The target was a bacterial OmpR/PhoB-type domain-containing protein, possibly just one domain of it.

Target sequence: MGTLIIDLDKFEVTAEGAKVELTATEFKILQLLASRRGRVLTRDQILDFLWGTEKAVVDRTVDVHIRNLREKLGAAASLIKNIRGVGYKLEE

Starting minibinder: SPIWKTILVRRSTVGGLDYVDTYEMSDRGTLRVNRYLVMESGRLALDEFKLDVDDEDDMEALRQIVDRFTGGDEEFYRRVLREALREHRAQ

Computed backbone of the complex, before any changes:
């Protein structure tokens, strides 16, 4: 299992010992997944966290954000599981 | 590494906050959309999207992204689409 360290005070992420530059939205998603580690979060739950009640349409951008996040995490991307038809979880 | 060309930049002020959105095309058919929050100290990267212009789901995501960033500016969305496809075809 890859090494992932999240520094909430500095808004920094280290994956496999190397600092990873994330956008604010990518960091928020990772933080949410980590706060609920091992639990599946639906796309709607992630959207609600990011934008609250402002979502007006079915939003595919969560999948795009996760794809970019996983690309930036490299080997640690294996910690983010896609539960098809449901959502995403961060593996324990 | 892809070579990126900026095709559009949009600036806006919402709720007293200044944003810069950039739209960039790569030499590999990827459209990159960024949103930054402008601060006195510099720019904070809020969002980054990398979209395959040949992928229908990614192009639907583009519509949703521009709708959210612009509050429903259909004319700007069509301009983004037109410029992205123009660059893609020129490659």
């Amino acid at each position: 299992m890859g090494t992932l360290i999240i520094d909430l005070d500095k808004f920094e992420v280290t994956a496999e010992g190397a600092k990873v530059e994330l956008t604010a939205t990518e960091f928020k998603i990772l933080q949410l997944l980590a706060s609920r580690r091992g639990r599946v979060l639906t796309r709607d739950q992630i959207l609600d966290f990011l934008w609250g009640t402002e979502k007006a349409v079915v939003d595919r951008t969560v999948d795009v954000h996760i794809r970019n996040l996983r690309e930036k995490l490299g080997a640690a991307a294996s910690l983010i599981k896609n539960i098809r038809g449901v959502g995403y979880k961060l593996e324990e | 590494s892809p070579i990126w060309k900026t095709i559009l930049v949009r600036r806006s002020t919402v709720g007293g906050l200044d944003y810069v959105d950039t739209y960039e095309m790569s030499d590999r058919g990827t459209l990159r959309v960024n949103r930054y929050l402008v601060m006195e100290s510099g720019r904070l990267a809020l969002d980054e999207f990398k979209l395959d212009v040949d992928d229908e789901d990614d192009m639907e995501a583009l519509r949703q992204i521009v709708d959210r960033f612009t509050g429903g500016d259909e004319e700007f969305y069509r301009r983004v689409l037109r410029e992205a496809l123009r660059e893609h075809r020129a490659q």

All structures and effects on binding below are a prediction model's presumably reasonable guesses, not measurements.

## Step 1: D47->Q

The binder substitution D47->Q was predicted to weaken binding sharply. On the binder's fourth strand, D47 had hydrogen-bonded to target T25 and rested against H65. With glutamine, the binder could not be placed reliably, suggesting that aspartate's shorter reach or negative charge mattered. The starting design remained the parent, the best design so far.

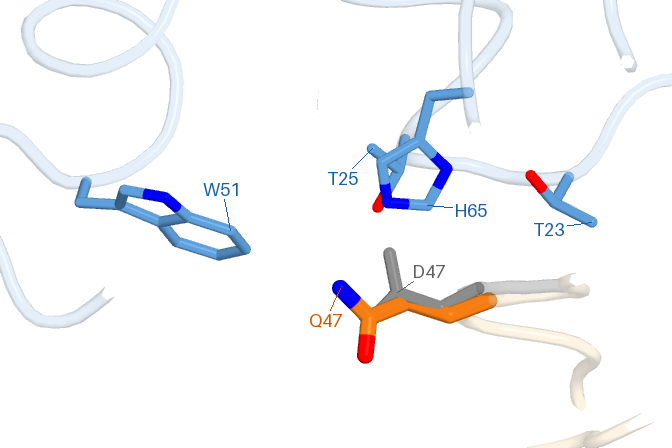
D47->Q near target T23, T25, W51 and H65, with the old side chain gray, the new one orange and target residues blue. Only one of the repeated predictions is pictured each time, with dashes for its possible hydrogen bonds; some don't hold up in repeat predictions, and the text doesn't count them.

## Step 2: F49->L and I65->V

Together, F49->L and I65->V were predicted to strengthen binding greatly. On strand 4, leucine kept phenylalanine's contacts with target T61, V64 and H65. On helix 1, valine only grazed target T61, as isoleucine had, while binder A61 newly settled against that threonine.

Smaller hydrophobic side chains may have let the helix sit closer, though neither substitution was tested alone. Both entered the new parent.

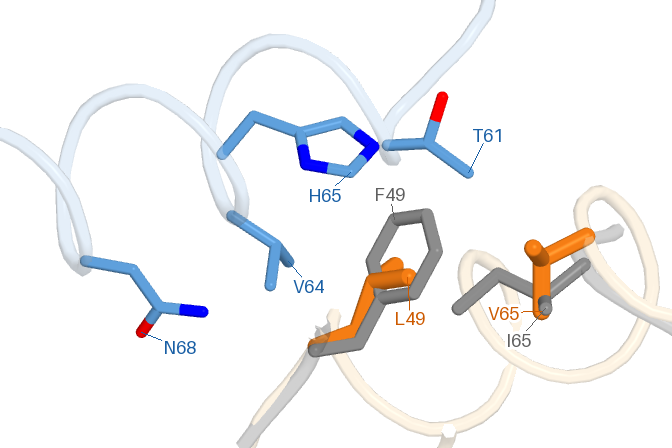
F49->L and I65->V with target T61, V64, H65 and N68.

## Step 3: D58->G and Q64->D

The helix 1 pair D58->G and Q64->D was predicted to be very harmful. Binder D58 had formed a salt bridge with target R67, while Q64 had hydrogen-bonded to the backbone of target V58 and R60 and touched D59 and R60.

No convincing complex emerged. Glycine cannot form a salt bridge and tends to loosen helices, and the new aspartate may have repelled target D59. Neither was kept.

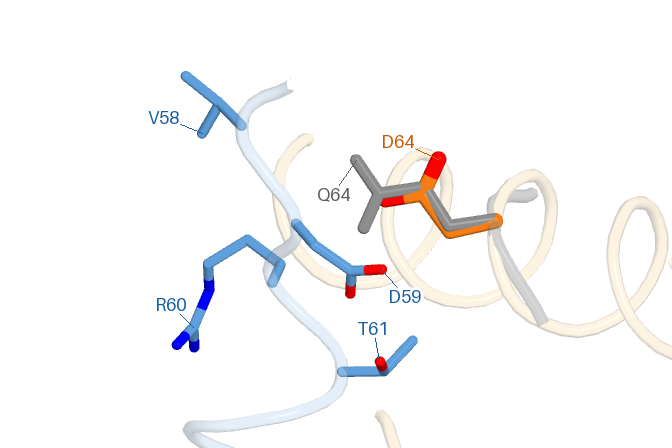
Q64->D overlaid on the parent's pose, with target V58, D59, R60 and T61.

## Step 4: L49->F and R68->L

Combining L49->F with R68->L was predicted to weaken binding considerably, so the parent stood. The restored phenylalanine still touched target T61, V64 and H65. On helix 1, leucine kept arginine's contact with target W51 and added V58.

Nearby, binder Q64 rearranged its contacts, while binder D57 and A61 lost their packing against target R60 and T61, respectively. The bulkier ring may have nudged the helix away, although losing arginine could also have contributed.

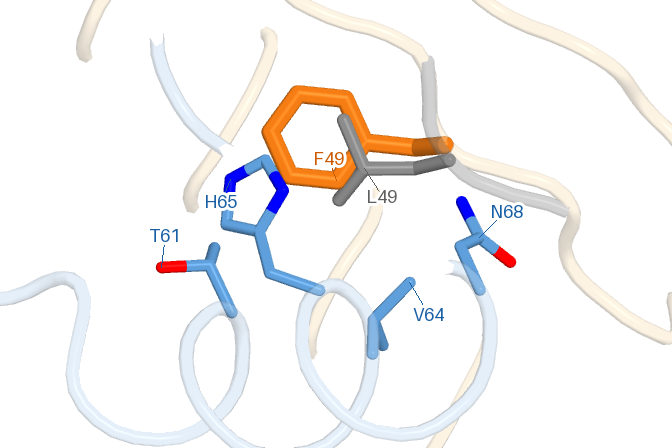
L49->F beside target T61, V64, H65 and N68.

## Step 5: Q64->S

On its own, Q64->S was predicted to be harmless, with no clear gain. Serine still touched target D59 and hydrogen-bonded to the R60 backbone, but lost the bond to V58. Target R60 also gained a salt bridge with binder E60 and lost its packing with binder D57. These changes may have roughly cancelled, and the parent kept glutamine.

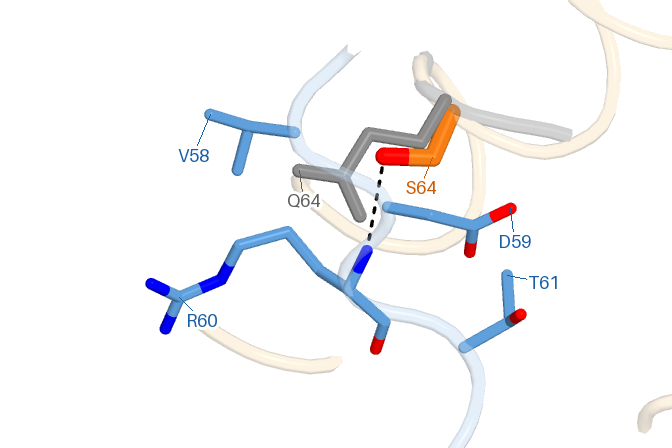
Q64->S beside target V58, D59, R60 and T61.

## Step 6: L46->V and D57->L

L46->V with D57->L was predicted to do substantial harm, and both were dropped. The backbone of L46, on strand 4, had hydrogen-bonded to target T25, and D57, on helix 1, had lain against target R60.

The variant had no dependable placement. Leucine removed a negative charge beside an arginine, and valine's branching may have disturbed the local fit, but their effects could not be separated.

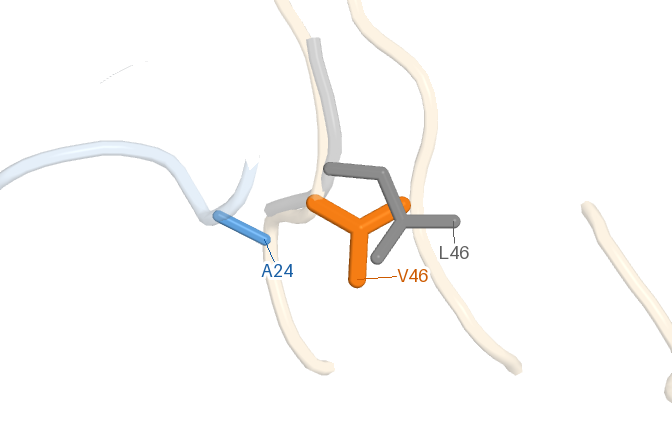
L46->V overlaid on the parent's pose, beside target A24.

## Step 7: D58->F and Q64->E

With D58->F and Q64->E, binding was predicted to weaken greatly, and the binder's position became uncertain. Phenylalanine could not replace the salt bridge to target R67. Glutamate kept glutamine's size but swapped a hydrogen-bond donor for a negative charge near target D59. Either could have been responsible, and the parent was unchanged.

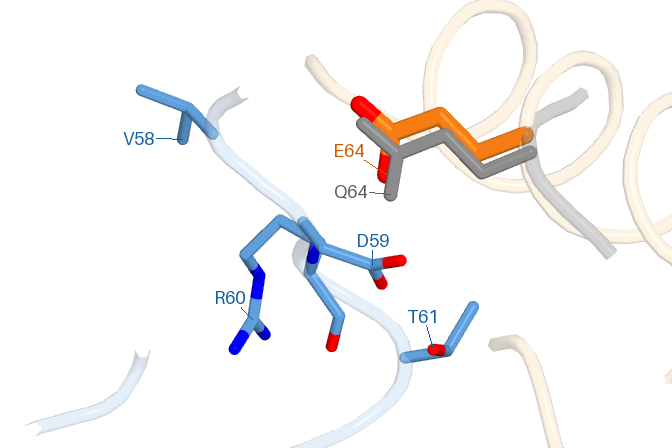
Q64->E overlaid on the parent's pose, with target V58, D59, R60 and T61.

## Step 8: A45->P and Q64->D

Pairing A45->P with Q64->D was predicted to be very harmful. On strand 4, proline preserved alanine's contact with target T23 and its backbone hydrogen bond with A24. Aspartate touched only target V58, losing glutamine's hydrogen bonds.

Binder L49 also lost contact with target T61, and binder A61 with target R60 and T61. That pattern pointed toward the aspartate without clearing the proline, and neither was retained.

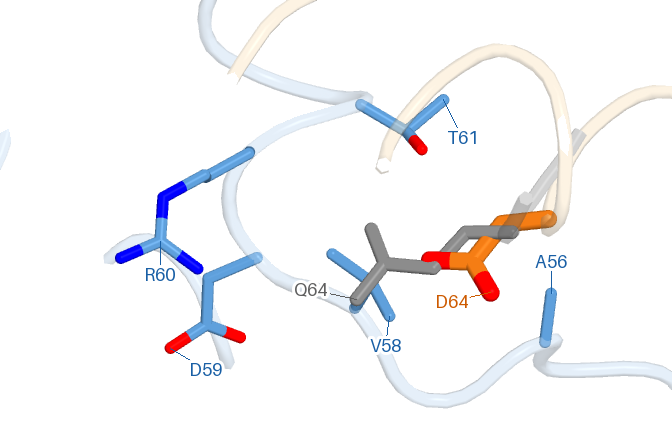
Q64->D among target A56, V58, D59, R60 and T61.

## Step 9: E48->M

The single substitution E48->M was predicted to weaken binding markedly. On strand 4, methionine kept the backbone hydrogen bond to target N68 and removed a negative charge close to target E26. However, it also gave up the salt bridge with target K72. That attraction apparently outweighed the nearby repulsion, and the parent kept glutamate.

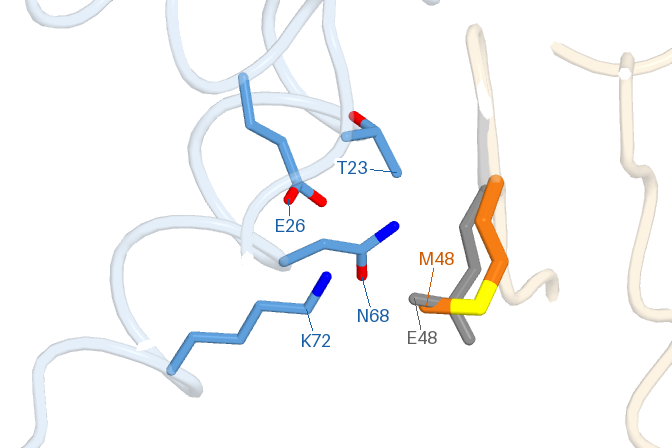
E48->M with target T23, E26, N68 and K72.

## Step 10: D27->N and L49->F

D27->N alongside L49->F was predicted to be highly harmful. The variant gave no reliable complex and was discarded. Binder D27 lay in a loop with no steady target contact, whereas L49 had nestled against target T61, V64 and H65. Phenylalanine was the likelier cause, consistent with steps 2 and 4, though an indirect effect of the loop remained possible.

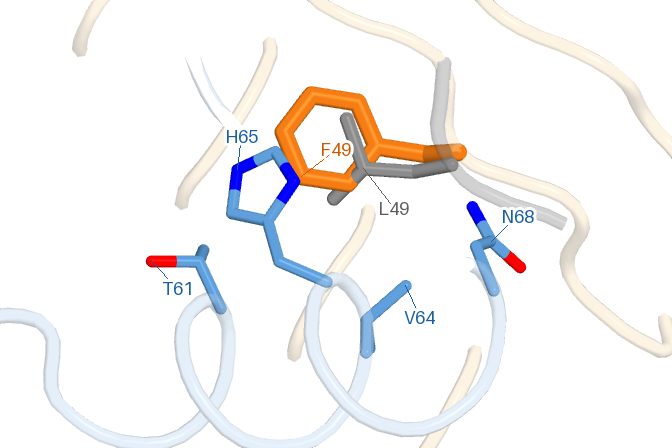
L49->F near target T61, V64, H65 and N68.

## Step 11: Q64->H

Q64->H was predicted to leave binding about the same. Histidine touched target D59 but made neither of glutamine's hydrogen bonds to the target backbone. Those bonds therefore seemed dispensable, hinting that any harm from the earlier acidic substitutions here came more from charge. The parent stayed as it was.

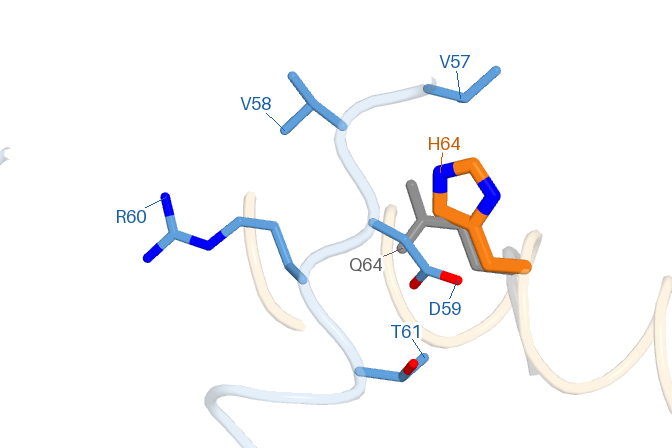
Q64->H among target V57, V58, D59, R60 and T61.

## Step 12: K50->M and A61->V

K50->M and A61->V were jointly predicted to be helpful, and both were carried forward. On strand 4, methionine kept the backbone hydrogen bond to target R67 but lost lysine's salt bridge with E71. On helix 1, valine retained alanine's contacts with target R60 and T61 and also reached V64.

Binder E48 gained a hydrogen bond to target N68, while binder L49 lost contact with target T61. Binder Q64 now leaned on target V58, giving up its hydrogen bond there and its contact with D59. Fuller packing around target V64 might explain the gain, but neither substitution was isolated.

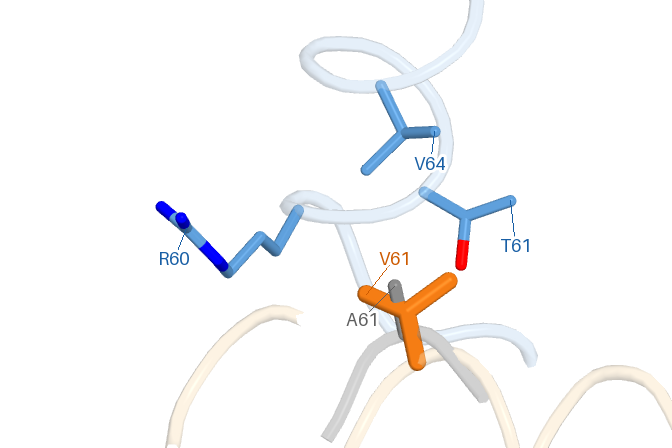
A61->V beside target R60, T61 and V64.

## Step 13: A45->S and R68->D

On the new parent, A45->S plus R68->D was predicted to weaken binding severely. Serine preserved alanine's contacts with target T23 and A24. Aspartate left target W51 for a salt bridge with K55, and binder Q64 regained its hydrogen bond to target V58.

These polar gains may not have repaid the loss of a long side chain lying against tryptophan, though serine could have had its own cost. The pair was dropped.

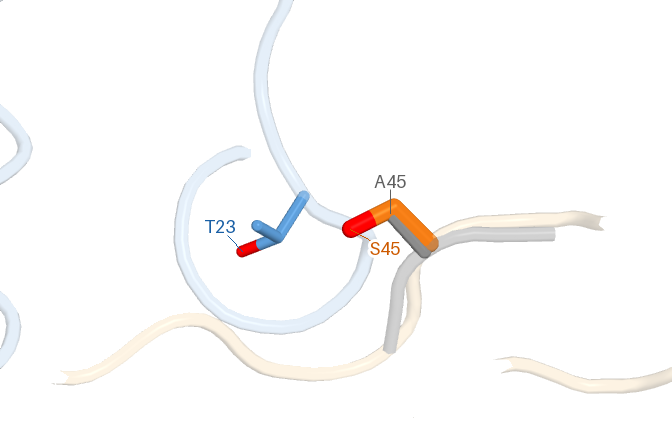
A45->S next to target T23.

## Step 14: D47->Q

Tried on the current parent, D47->Q was again predicted to be very harmful. Aspartate had still hydrogen-bonded to target T25 and touched H65, and glutamine again left the binder's placement unresolved. The same result in two backgrounds supported a need for a short, acidic side chain here, and D47 stayed.

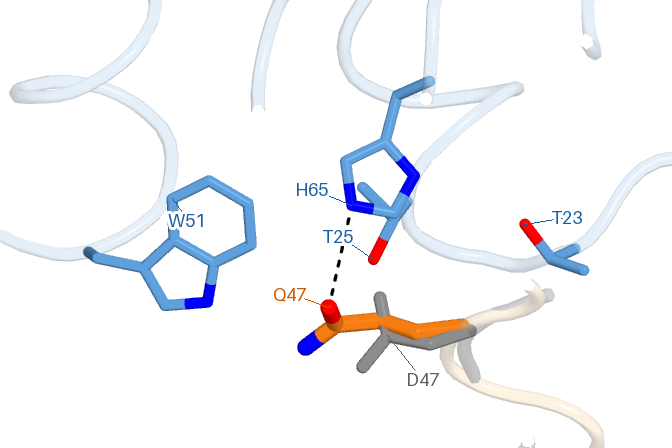
D47->Q with target T23, T25, W51 and H65.

## Step 15: E48->R and D55->M

Introducing E48->R and D55->M was predicted to weaken binding drastically, and no trustworthy complex appeared. Binder E48 had engaged target N68 and K72, while the binder's loop residue D55 only brushed target R60. Reversing the charge beside K72 was the more plausible problem, given step 9, but was not tested separately. Neither substitution survived.

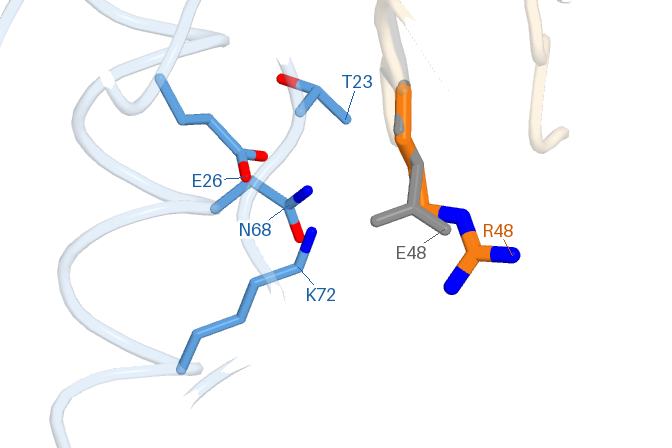
E48->R overlaid on the parent's pose, with target T23, E26, N68 and K72.

## Step 16: L51->E

L51->E was predicted to be strongly harmful. This strand 4 leucine had rested against target V64, and with glutamate the binder found no clear position. A charged group probably paid too much to shed water against that hydrophobic surface. Leucine was retained.

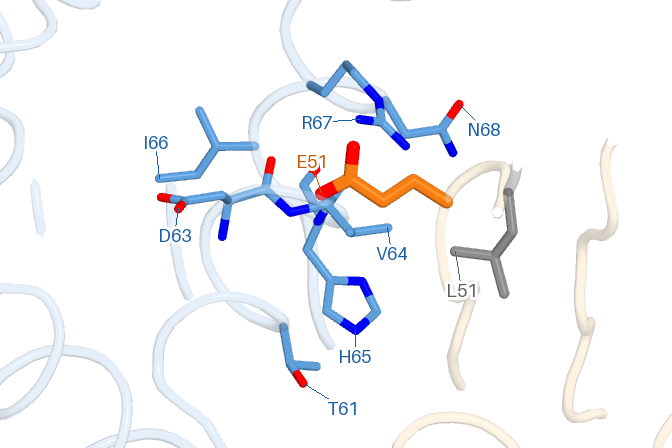
L51->E overlaid on the parent's pose, with target T61 and D63 through N68.

## Step 17: D55->Y and R68->I

Together, D55->Y and R68->I were predicted to weaken binding greatly, leaving the parent in place. Binder D55 had only skimmed target R60, while R68 had lain against target W51. Without a reliable complex, the cause stayed unclear: isoleucine may have fitted the tryptophan poorly, or tyrosine may have disturbed the loop.

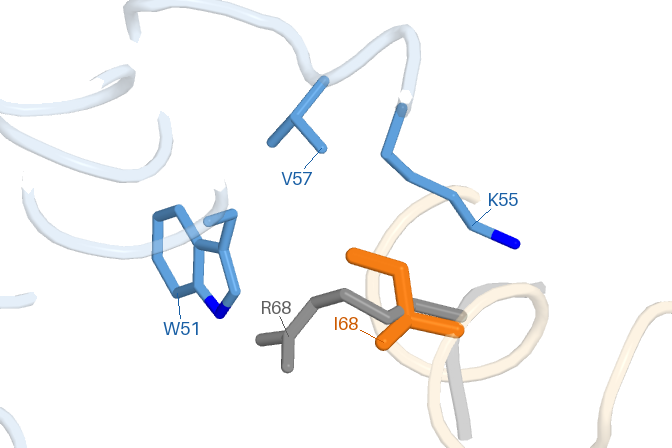
R68->I near target W51, K55 and V57.

## Step 18: Q64->S

Q64->S was this time predicted to strengthen binding, and it was kept. Where glutamine had merely touched target V58, serine fitted against both V57 and V58 and hydrogen-bonded to the V58 backbone. Binder D57 gained a salt bridge with target R60, and binder R68 reached target V57.

The same substitution had been neutral in step 5. The arrival of M50 and V61 may have shifted the binder enough to favor a smaller side chain here.

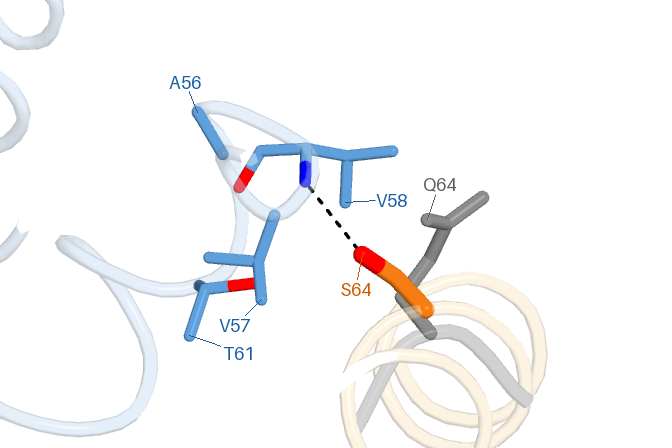
Q64->S among target A56, V57, V58 and T61.

## What this target wants from a binder

The best design carried F49->L, K50->M, A61->V, Q64->S and I65->V, and was predicted to bind far more strongly than the start, with a confidently modelled interface.

Final minibinder: SPIWKTILVRRSTVGGLDYVDTYEMSDRGTLRVNRYLVMESGRLALDELMLDVDDEDDMEVLRSVVDRFTGGDEEFYRRVLREALREHRAQ

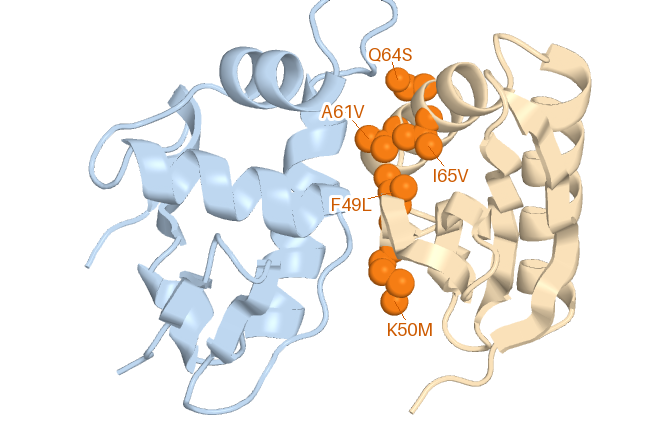
The whole final complex, with the target pale blue, the binder pale orange and side chains that differ from the start as orange spheres.

The predictions favored a binder strand anchored by backbone hydrogen bonds, from positions 45 and 46 to target A24 and T25, and from position 50 to target R67. Single substitutions made the clearest case for three side chains on that strand: aspartate at 47 for target T25 and H65, glutamate at 48 for target K72, and a hydrophobic leucine at 51 for target V64. Modest hydrophobic residues at binder 49 and 61 also met V64, though these, like M50 and V65, were only tested in pairs.

Along the binder helix, the favored design had a small, polar serine at 64 against the target's V57 and V58 loop, a benefit that depended on its neighbors. It also kept aspartates at 57 and 58 for target R60 and R67, and arginine at 68 against target W51, though the evidence for these came from paired substitutions.

The predictions argued against glutamine at binder 47, losing the negative charge at 48 and adding one at 51. More tentatively, they disfavored phenylalanine at 49, acidic residues at 64, and replacing the charged side chains at 57, 58 or 68.